Substitutions in a minibinder against 2-amino-4-hydroxy-6-hydroxymethyldihydropteridine diphosphokinase

The target was 2-amino-4-hydroxy-6-hydroxymethyldihydropteridine diphosphokinase from Actinomycetota.

Target sequence: MTDPQASSSAARAPVEVALSLGANLGERLAALQRAIDVITADPAVQAVSVSAVYETDPVGGPEQPDYLNAVLLIRTTLVPVEVLALAHLAEQDLHRTREVRWGARTLDVDVINYGDIVSDDPALTLPHPRAAERAFVLIPLLDAAGDAGLAGIPTPASKLLAALPTADVAGVRRREDLALTIDTRA

Starting minibinder sequence: MSEKARYYRERVRAFLAYYFRRNPEYRDKWAEILDAWDRGESDRMLELLREYFPDFDFSFIERVVERRRQ

Structure prediction before any mutation:
């Protein structure tokens, strides 16, 4: 028998969330995988899919190392600000013992959407205000979620990509030799 | 307190409380931080975060607190 407390927990139906992951310093693939592991270790989070790994030209030219980028799709009962906190915990897990905290980031975790919620909150704008302009988000997103894929983003990723400069799209290349894994144990 | 100020206070509190739940080994320090936030002492809360967790990046929280001042 489900106890009475389960009914208040069940009022939070799971929501699908897409997270954009990027790393450009050090062991880039390991950083992406560790972020996934931190995120999916939360008992309120279930991994749904992860994209292929893409290598991306850095913004503003070659002065920075190339990024590795991926998208993680999860289902969660966490509320939006808790998802943001989890993204920051994943970013900070790599930084706890390293000196890179003041100038360079080794890992970025961005919340692309939270179900179909639209928020103008500057602290957590949903959907992410720049995702539709970023090939390094849209290409892995299409891979992980499909073209009909996200609530809250009404334009299909394929159409958004078609509107971007050709150079931006060409700068995102699939890394067939790399893979990320998710633990789908429920 | 304005609706906007209450909204941001509640969201920052939820963010901090989630960190507390995920880091139980620092329970007393997180309790002190949450208490400062609950009393409206945002500068004190930031000082405690920086003192107790100097290697953590709380720039999101710092940005939210700074926005409220302006």
């Amino acid at each position: 028998m489900t106890d009475p407390q389960a009914s208040s927990s069940a009022a939070r139906a799971p929501v699908e969330v897409a997270l954009s992951l990027g790393a450009n310093l050090g062991e880039r693939l390991a950083a992406l995988q560790r972020a996934i592991d931190v995120i999916t270790a939360d008992p309120a989070v279930q991994a749904v899919s992860v994209s292929a790994v893409y290598e991306t030209d850095p913004v503003g030219g070659p002065e920075q190392p190339d990024y590795l980028n991926a998208v993680l799709l999860i289902r969660t009962t966490l509320v939006p600000v808790e998802v943001l906190a989890l993204a920051h915990l994943a970013e900070q897990d790599l930084h706890r013992t390293r000196e890179v905290r003041w100038g360079a980031r080794t890992l970025d975790v961005d919340v692309i959407n939270y179900g179909d919620i639209v928020s103008d909150d500057p602290a957590l704008t949903l959907p992410h205000p720049r995702a539709a302009e970023r090939a390094f988000v849209l290409i892995p997103l299409l891979d992980a979620a499909g073209d009909a894929g996200l609530a809250g983003i009404p334009t299909p990723a394929s159409k958004l990509l078609a509107a971007l400069p050709t150079a931006d799209v060409a700068g995102v290349r699939r890394r067939e030799d790399l893979a990320l894994t998710i633990d789908t144990r429920a | 307190m304005s609706e906007k100020a209450r909204y941001y206070r509640e969201r920052v509190r939820a963010f901090l409380a989630y960190y507390f739940r995920r880091n139980p080994e620092y329970r007393d320090k997180w309790a002190e931080i949450l208490d400062a936030w609950d009393r409206g002492e945002s500068d004190r809360m930031l000082e405690l975060l920086r003192e107790y967790f100097p290697d953590f990046d709380f720039s999101f929280i710092e940005r939210v607190v700074e926005r409220r001042r302006q």

Every structure and outcome described here was a computational prediction, and none was measured in a laboratory.

1. The first round applied F60Q to the starting design, the initial incumbent. Binder Phe60, in helix 4, rested against target Leu84 and Ala123. Against the incumbent, the variant lost heavily on predicted affinity and was set aside. It could not be placed on the target with confidence, so its new contacts were unknown. A polar amide was probably a poor replacement for an aromatic ring on this nonpolar patch.

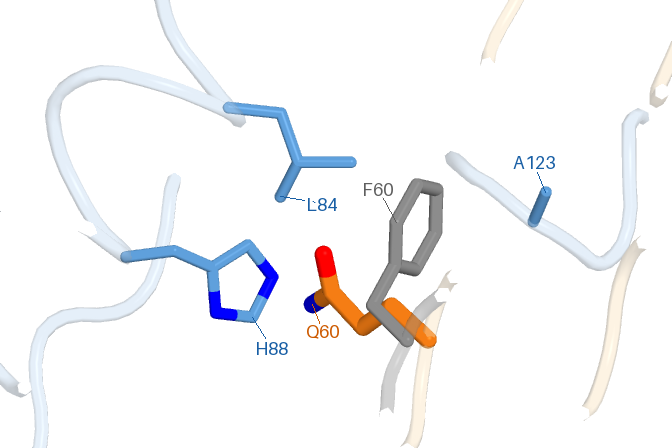
F60Q laid onto the earlier design's pose, with the old side chain in gray, the new one in orange, and target Leu84, His88 and Ala123 in blue. In every panel, a dashed line is a polar contact in that particular model; the text goes by what most predictions agree on, which may be fewer bonds.

2. F15E+F56M replaced binder Phe15, which lay in helix 1 against target Val81, Leu84, Ala85 and His88, and binder Phe56, a loop residue touching target Gln92. The variant was predicted to bind the target far worse and was dropped. No reliable binding arrangement emerged. Placing a carboxylate on a largely hydrophobic surface was a plausible cause, but the effects of the two substitutions could not be separated.

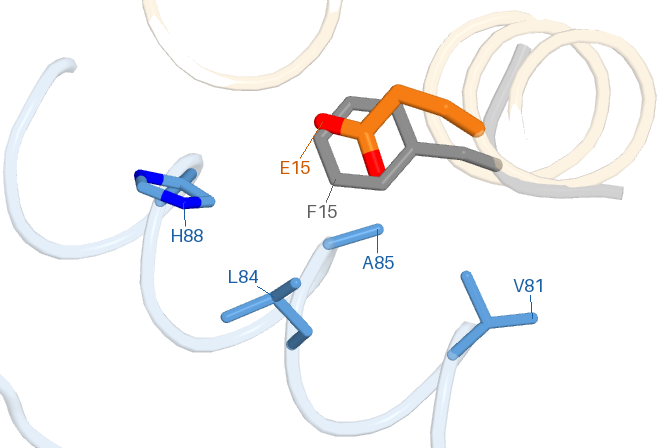
F15E superimposed on the earlier design's pose, with target Val81, Leu84, Ala85 and His88.

3. R22A shortened binder Arg22, a helix 1 residue that formed a salt bridge with target Asp42 and leaned on target Leu89. The variant was expected to show weaker binding than the incumbent, which stayed in place. Its position on the target was uncertain. Alanine has neither the charge nor the reach of arginine, so loss of the salt bridge was the likely explanation.

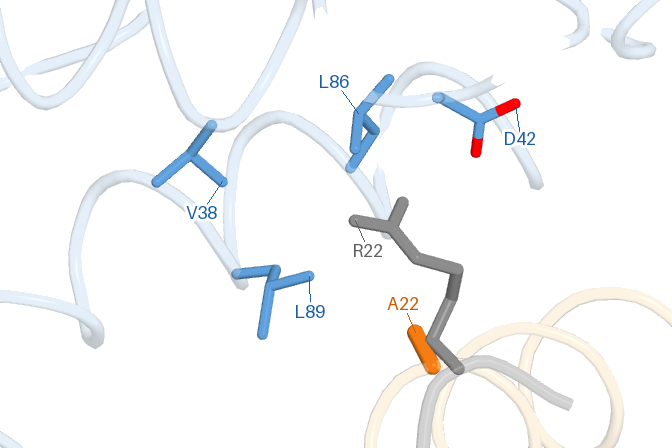
R22A with target Val38, Asp42, Leu86 and Leu89.

4. R22F put an aromatic ring in place of the same arginine, the partner of target Asp42 and Leu89. The computed strength of binding shrank, and the starting design was retained. This variant also lacked a dependable placement. Phenylalanine offers bulk but cannot pair with an aspartate, which suggested that size alone did not satisfy this position.

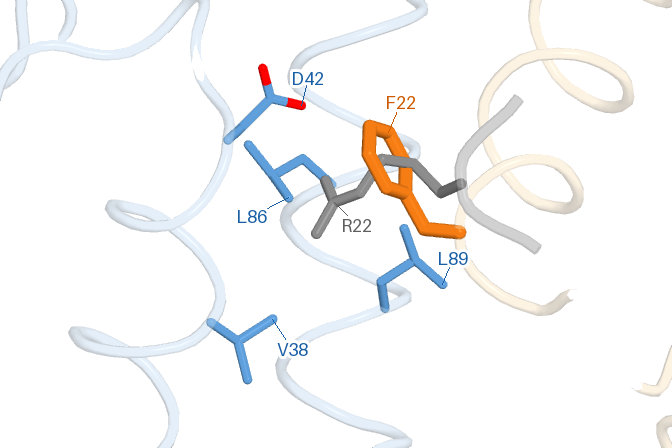
R22F with target Val38, Asp42, Leu86 and Leu89.

5. R11M altered binder Arg11 in helix 1, which only grazed target Val81. Against the incumbent, the variant won on predicted affinity by a wide margin and took its place. Met11 settled against Val81, and binder Tyr19 gained a hydrogen bond to the backbone of target Leu89. A flexible, uncharged side chain probably suited the valine better than a guanidinium group had, and may have helped the helix seat itself farther along.

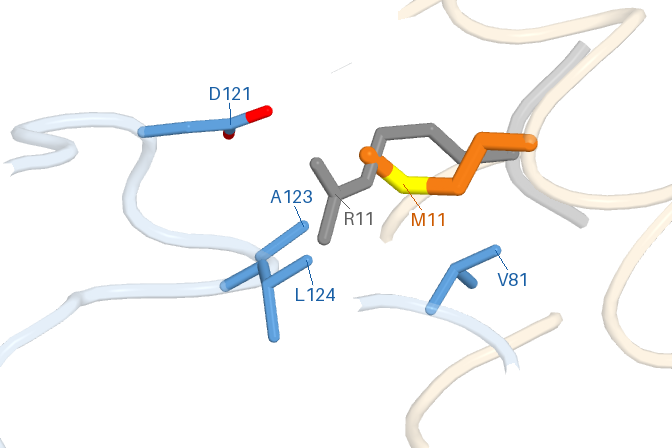
R11M with target Val81, Asp121, Ala123 and Leu124.

6. R22A was next applied to the incumbent carrying Met11. Here binder Arg22 donated a hydrogen bond to the backbone of target Val38, besides pairing with Asp42 and touching Leu89. The variant was modelled as binding the target far worse and was not kept. Ala22 still touched Leu89, but both polar interactions vanished, as did a backbone hydrogen bond between binder Asp57 and target Gln92. The arginine's value therefore seemed to lie mainly in its charged tip.

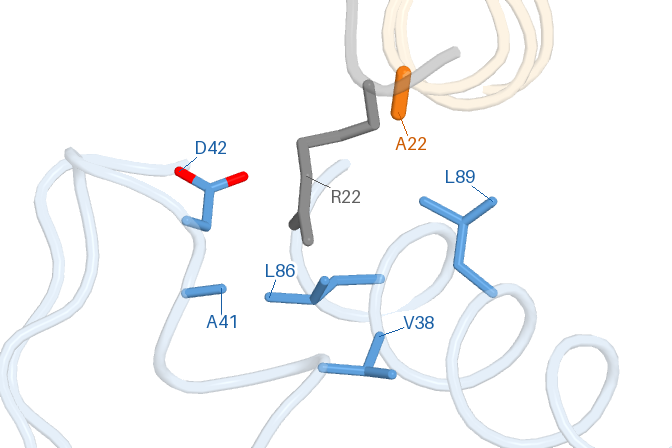
R22A with target Val38, Ala41, Asp42, Leu86 and Leu89.

7. Y19D replaced binder Tyr19 in helix 1, which covered target Ala85 and Leu89 and hydrogen-bonded to the Leu89 backbone. The variant was expected to show much weaker binding than the incumbent and was discarded. The prediction gave no trustworthy arrangement of the complex. Aspartate was presumably too short to reproduce the hydrogen bond, and its charge would have been costly to bury against two nonpolar side chains.

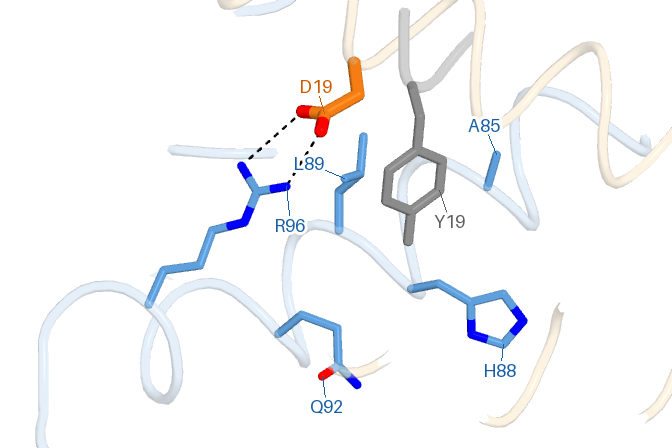
Y19D with target Ala85, His88, Leu89, Gln92 and Arg96.

8. R22L exchanged binder Arg22, with its links to target Val38, Asp42 and Leu89, for a branched aliphatic residue. The predicted strength of binding shrank sharply, leaving the incumbent unchanged. Leu22 kept only the Leu89 contact. Binder Tyr7 lost its hydrogen bond to target Asp121, while binder Asp57 lost its backbone hydrogen bond with target Gln92 and came near the like charge of target Glu91. As with alanine and phenylalanine, a nonpolar side chain apparently could not make up for the polar interactions.

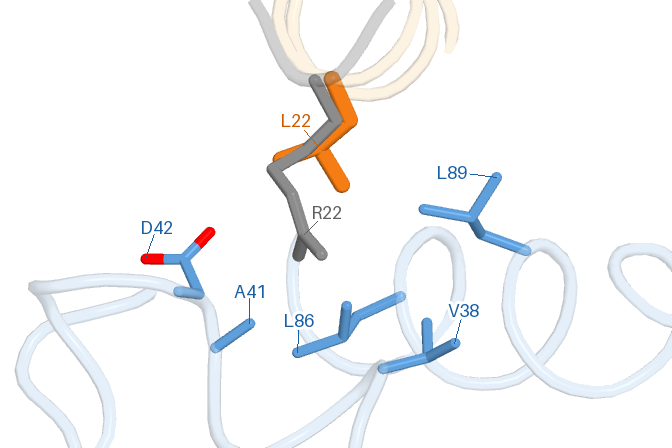
R22L with target Val38, Ala41, Asp42, Leu86 and Leu89.

9. Y18A removed the ring of binder Tyr18 in helix 1, which hydrogen-bonded to target Asp42 and lay against that residue, Leu78, Glu82, Ala85 and Leu86. Against the incumbent, the variant lost badly on computed affinity and went no further. Ala18 merely brushed target Leu89. Binder Arg21 gained a salt bridge with Asp42, but binder Tyr7 lost its bond to target Asp121, and binder Phe15 came away from target Val81 and Leu84. These distant changes suggested that Tyr18 helped to position the whole helix.

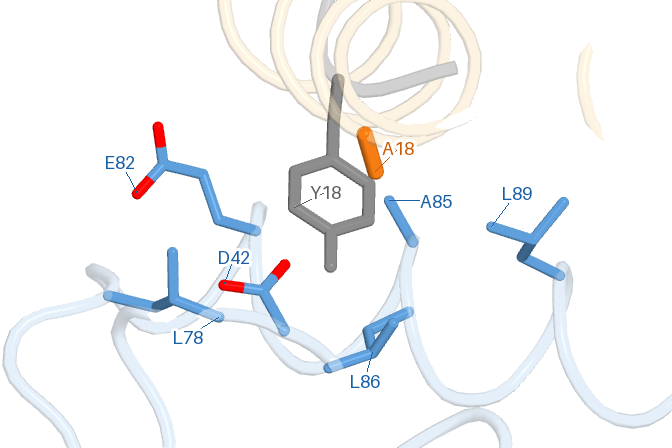
Y18A with target Asp42, Leu78, Glu82, Ala85, Leu86 and Leu89.

10. R21N changed binder Arg21 in helix 1, the salt-bridge partner of target Glu82. The variant was predicted to bind the target far worse, and the incumbent stood. Asn21 made no lasting contact, and neighbouring Arg22 lost both its hydrogen bond to the target's Val38 backbone and its contact with Leu89. The short, neutral amide could not replace the ion pair, which may also have steadied this end of the helix.

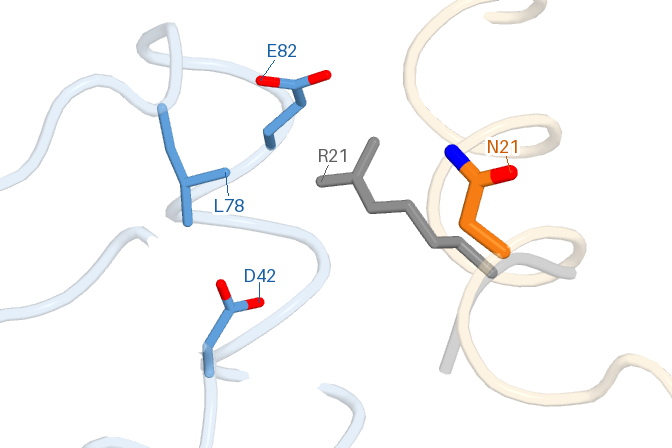
R21N with target Asp42, Leu78 and Glu82.

11. F60D introduced an acid in helix 4, where binder Phe60 met target Leu84 and Ala123. The variant was expected to show weaker binding than the incumbent and was not carried forward. Asp60 retained the contact with Ala123, which binder Val64 now also touched, but it did not reach Leu84. As with glutamine in round 1, the likely cost was the loss of a large hydrophobic side chain over the leucine.

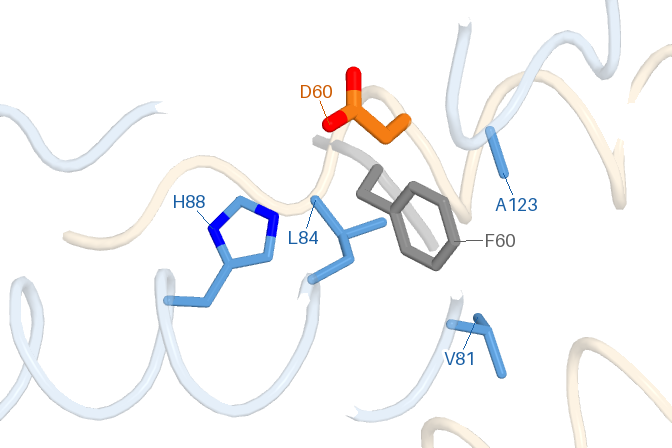
F60D with target Val81, Leu84, His88 and Ala123.

12. Y18E replaced binder Tyr18, which hydrogen-bonded to target Asp42 and contacted Leu78, Glu82, Ala85 and Leu86. The modelled strength of binding fell steeply, and the incumbent was kept. The variant's placement was too uncertain for contacts to be assigned. Like alanine, glutamate lacked the broad ring, and it probably added repulsion from the target's Asp42 and Glu82.

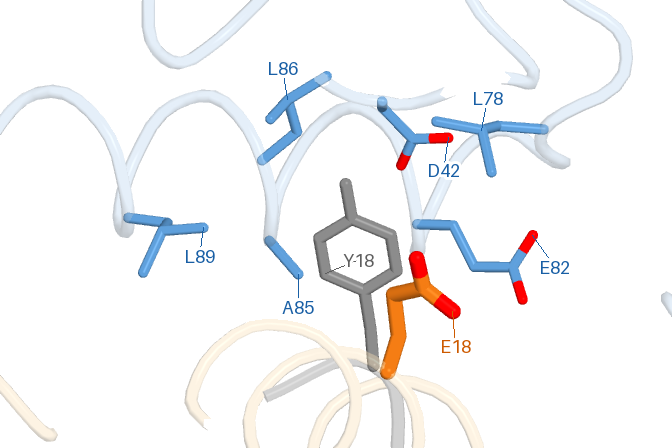
Y18E overlaid on the earlier design's pose, with target Asp42, Leu78, Glu82, Ala85, Leu86 and Leu89.

13. N23M altered binder Asn23, a loop residue just past helix 1 that made only glancing contact with target Leu89 and Arg96. Against the incumbent, the variant won on predicted affinity, so R11M+N23M became the new incumbent. Met23 touched the same two residues just as lightly, and the contacts therefore did not explain the gain.

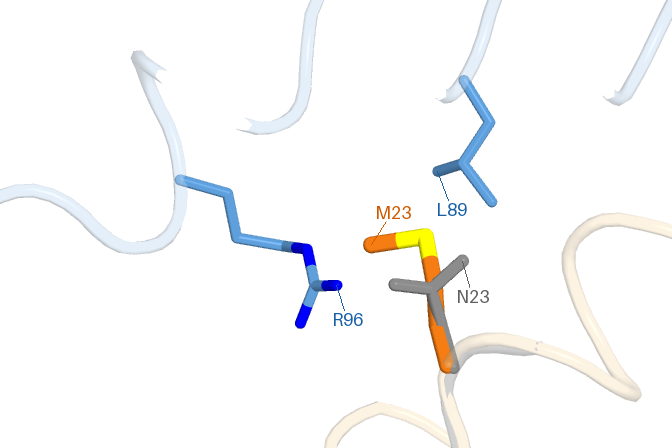
N23M with target Leu89 and Arg96.

14. R21E+F60N reversed the charge of binder Arg21, which paired with target Glu82, and replaced binder Phe60, which now rested on target Val81, Leu84 and Ala123. The variant was computed to bind the target worse and was set aside. Glu21 found no stable partner, while Asn60 contacted only Ala123 and hydrogen-bonded to its backbone. Binder Val64 also reached Ala123. Binder Tyr19 traded its hydrogen bonds with target Gln92 and the Leu89 backbone for one with the Ala85 backbone, and binder Tyr8 lost its hydrogen bond to target Asp121. The missing salt bridge and the reduced hydrophobic cover may both have mattered, but their shares were unresolved.

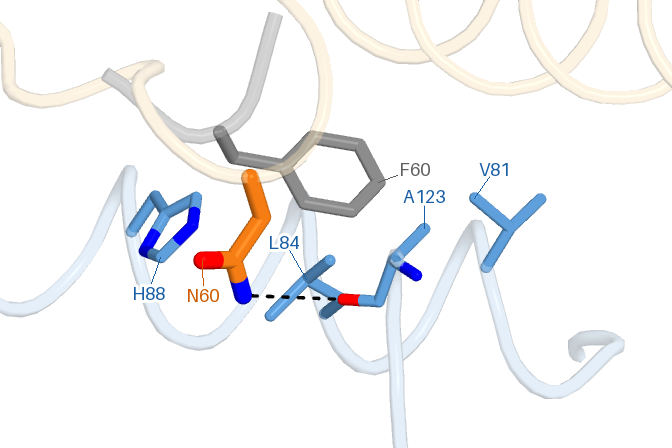
F60N with target Val81, Leu84, His88 and Ala123.

15. M23I placed a β-branched residue in the loop, where binder Met23 skimmed target Leu89 and Arg96. The variant was expected to show weaker binding than the incumbent, so methionine stayed. Ile23 sat more firmly against Leu89, yet binder Tyr19 lost its hydrogen bond to target Gln92. Branching near the backbone may have disturbed the local geometry enough to outweigh the closer contact.

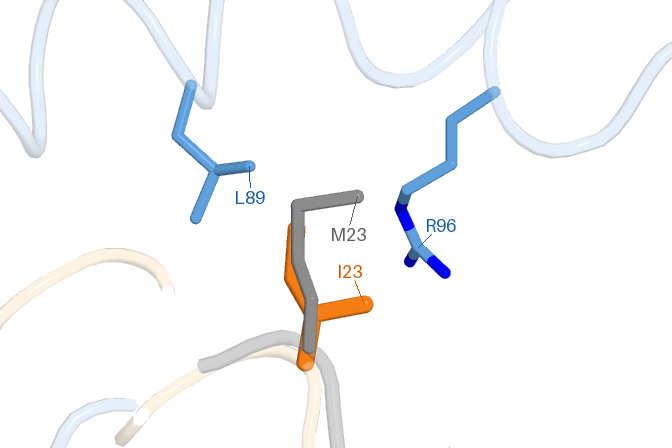
M23I with target Leu89 and Arg96.

16. F15Y+R68M added a hydroxyl to binder Phe15, which contacted target Val81, Leu84, Ala85 and His88, and replaced binder Arg68, a helix 4 residue with no persistent target contact. The predicted strength of binding grew, and both substitutions were kept. Tyr15 no longer touched Leu84, but it held the other contacts and formed a hydrogen bond with His88, while Met68 did not engage the target. The new bond was a plausible source of the gain, although neither substitution was tested alone.

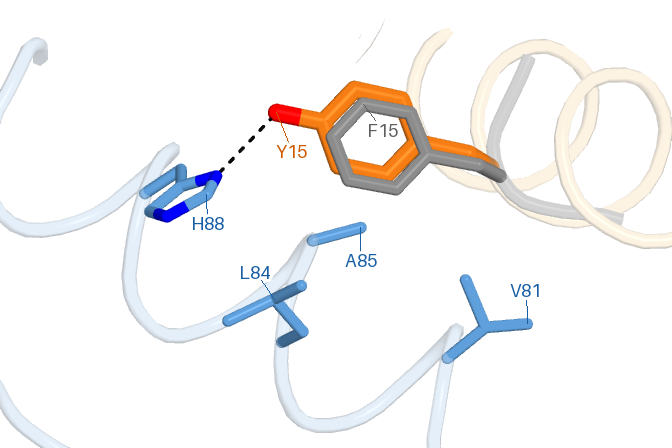
F15Y with target Val81, Leu84, Ala85 and His88.

The best design in the series carried R11M+F15Y+N23M+R68M. It ranked far above the starting design in predicted binding, and its interface was modelled with confidence.

Final sequence: MSEKARYYREMVRAYLAYYFRRMPEYRDKWAEILDAWDRGESDRMLELLREYFPDFDFSFIERVVERMRQ

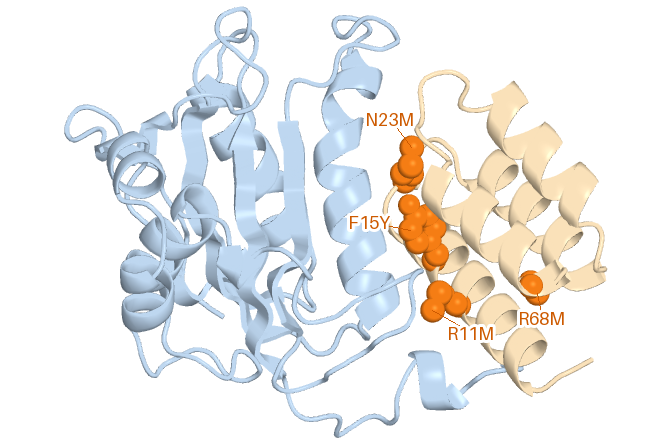
The whole final complex, with the target in pale blue, the binder in pale orange and the side chains that differ from the start as orange spheres.

Taken together, the predictions favored a binder that laid large, uncharged side chains from helix 1 along the target helix bearing Val81, Ala85, His88 and Leu89. Binder position 11 did much better with methionine than with arginine beside target Val81. Position 15 accommodated an aromatic ring, and tyrosine there could also bond to target His88, although its benefit was seen only together with R68M. Binder Tyr18 and Tyr19 each combined nonpolar contact with a hydrogen bond, to target Asp42 and the Leu89 backbone respectively. From helix 4, binder Phe60 covered target Val81, Leu84, His88 and Ala123.

Around this core, the predictions favored positive charge opposite two target acids, with binder Arg21 facing Glu82 and binder Arg22 facing Asp42 and the Val38 backbone. At binder position 23, methionine was preferred to asparagine and isoleucine, for reasons that remained unclear. The final model also showed binder Tyr7 and Tyr8 bonded to target Asp121, and binder Glu25 paired with target Arg96, but these positions were never varied. The changes to avoid, according to the predictions, were acids at binder positions 18 and 19 and probably 15, truncation of Tyr18, polar residues in place of Phe60, and removal of the positive charge at position 21 or 22.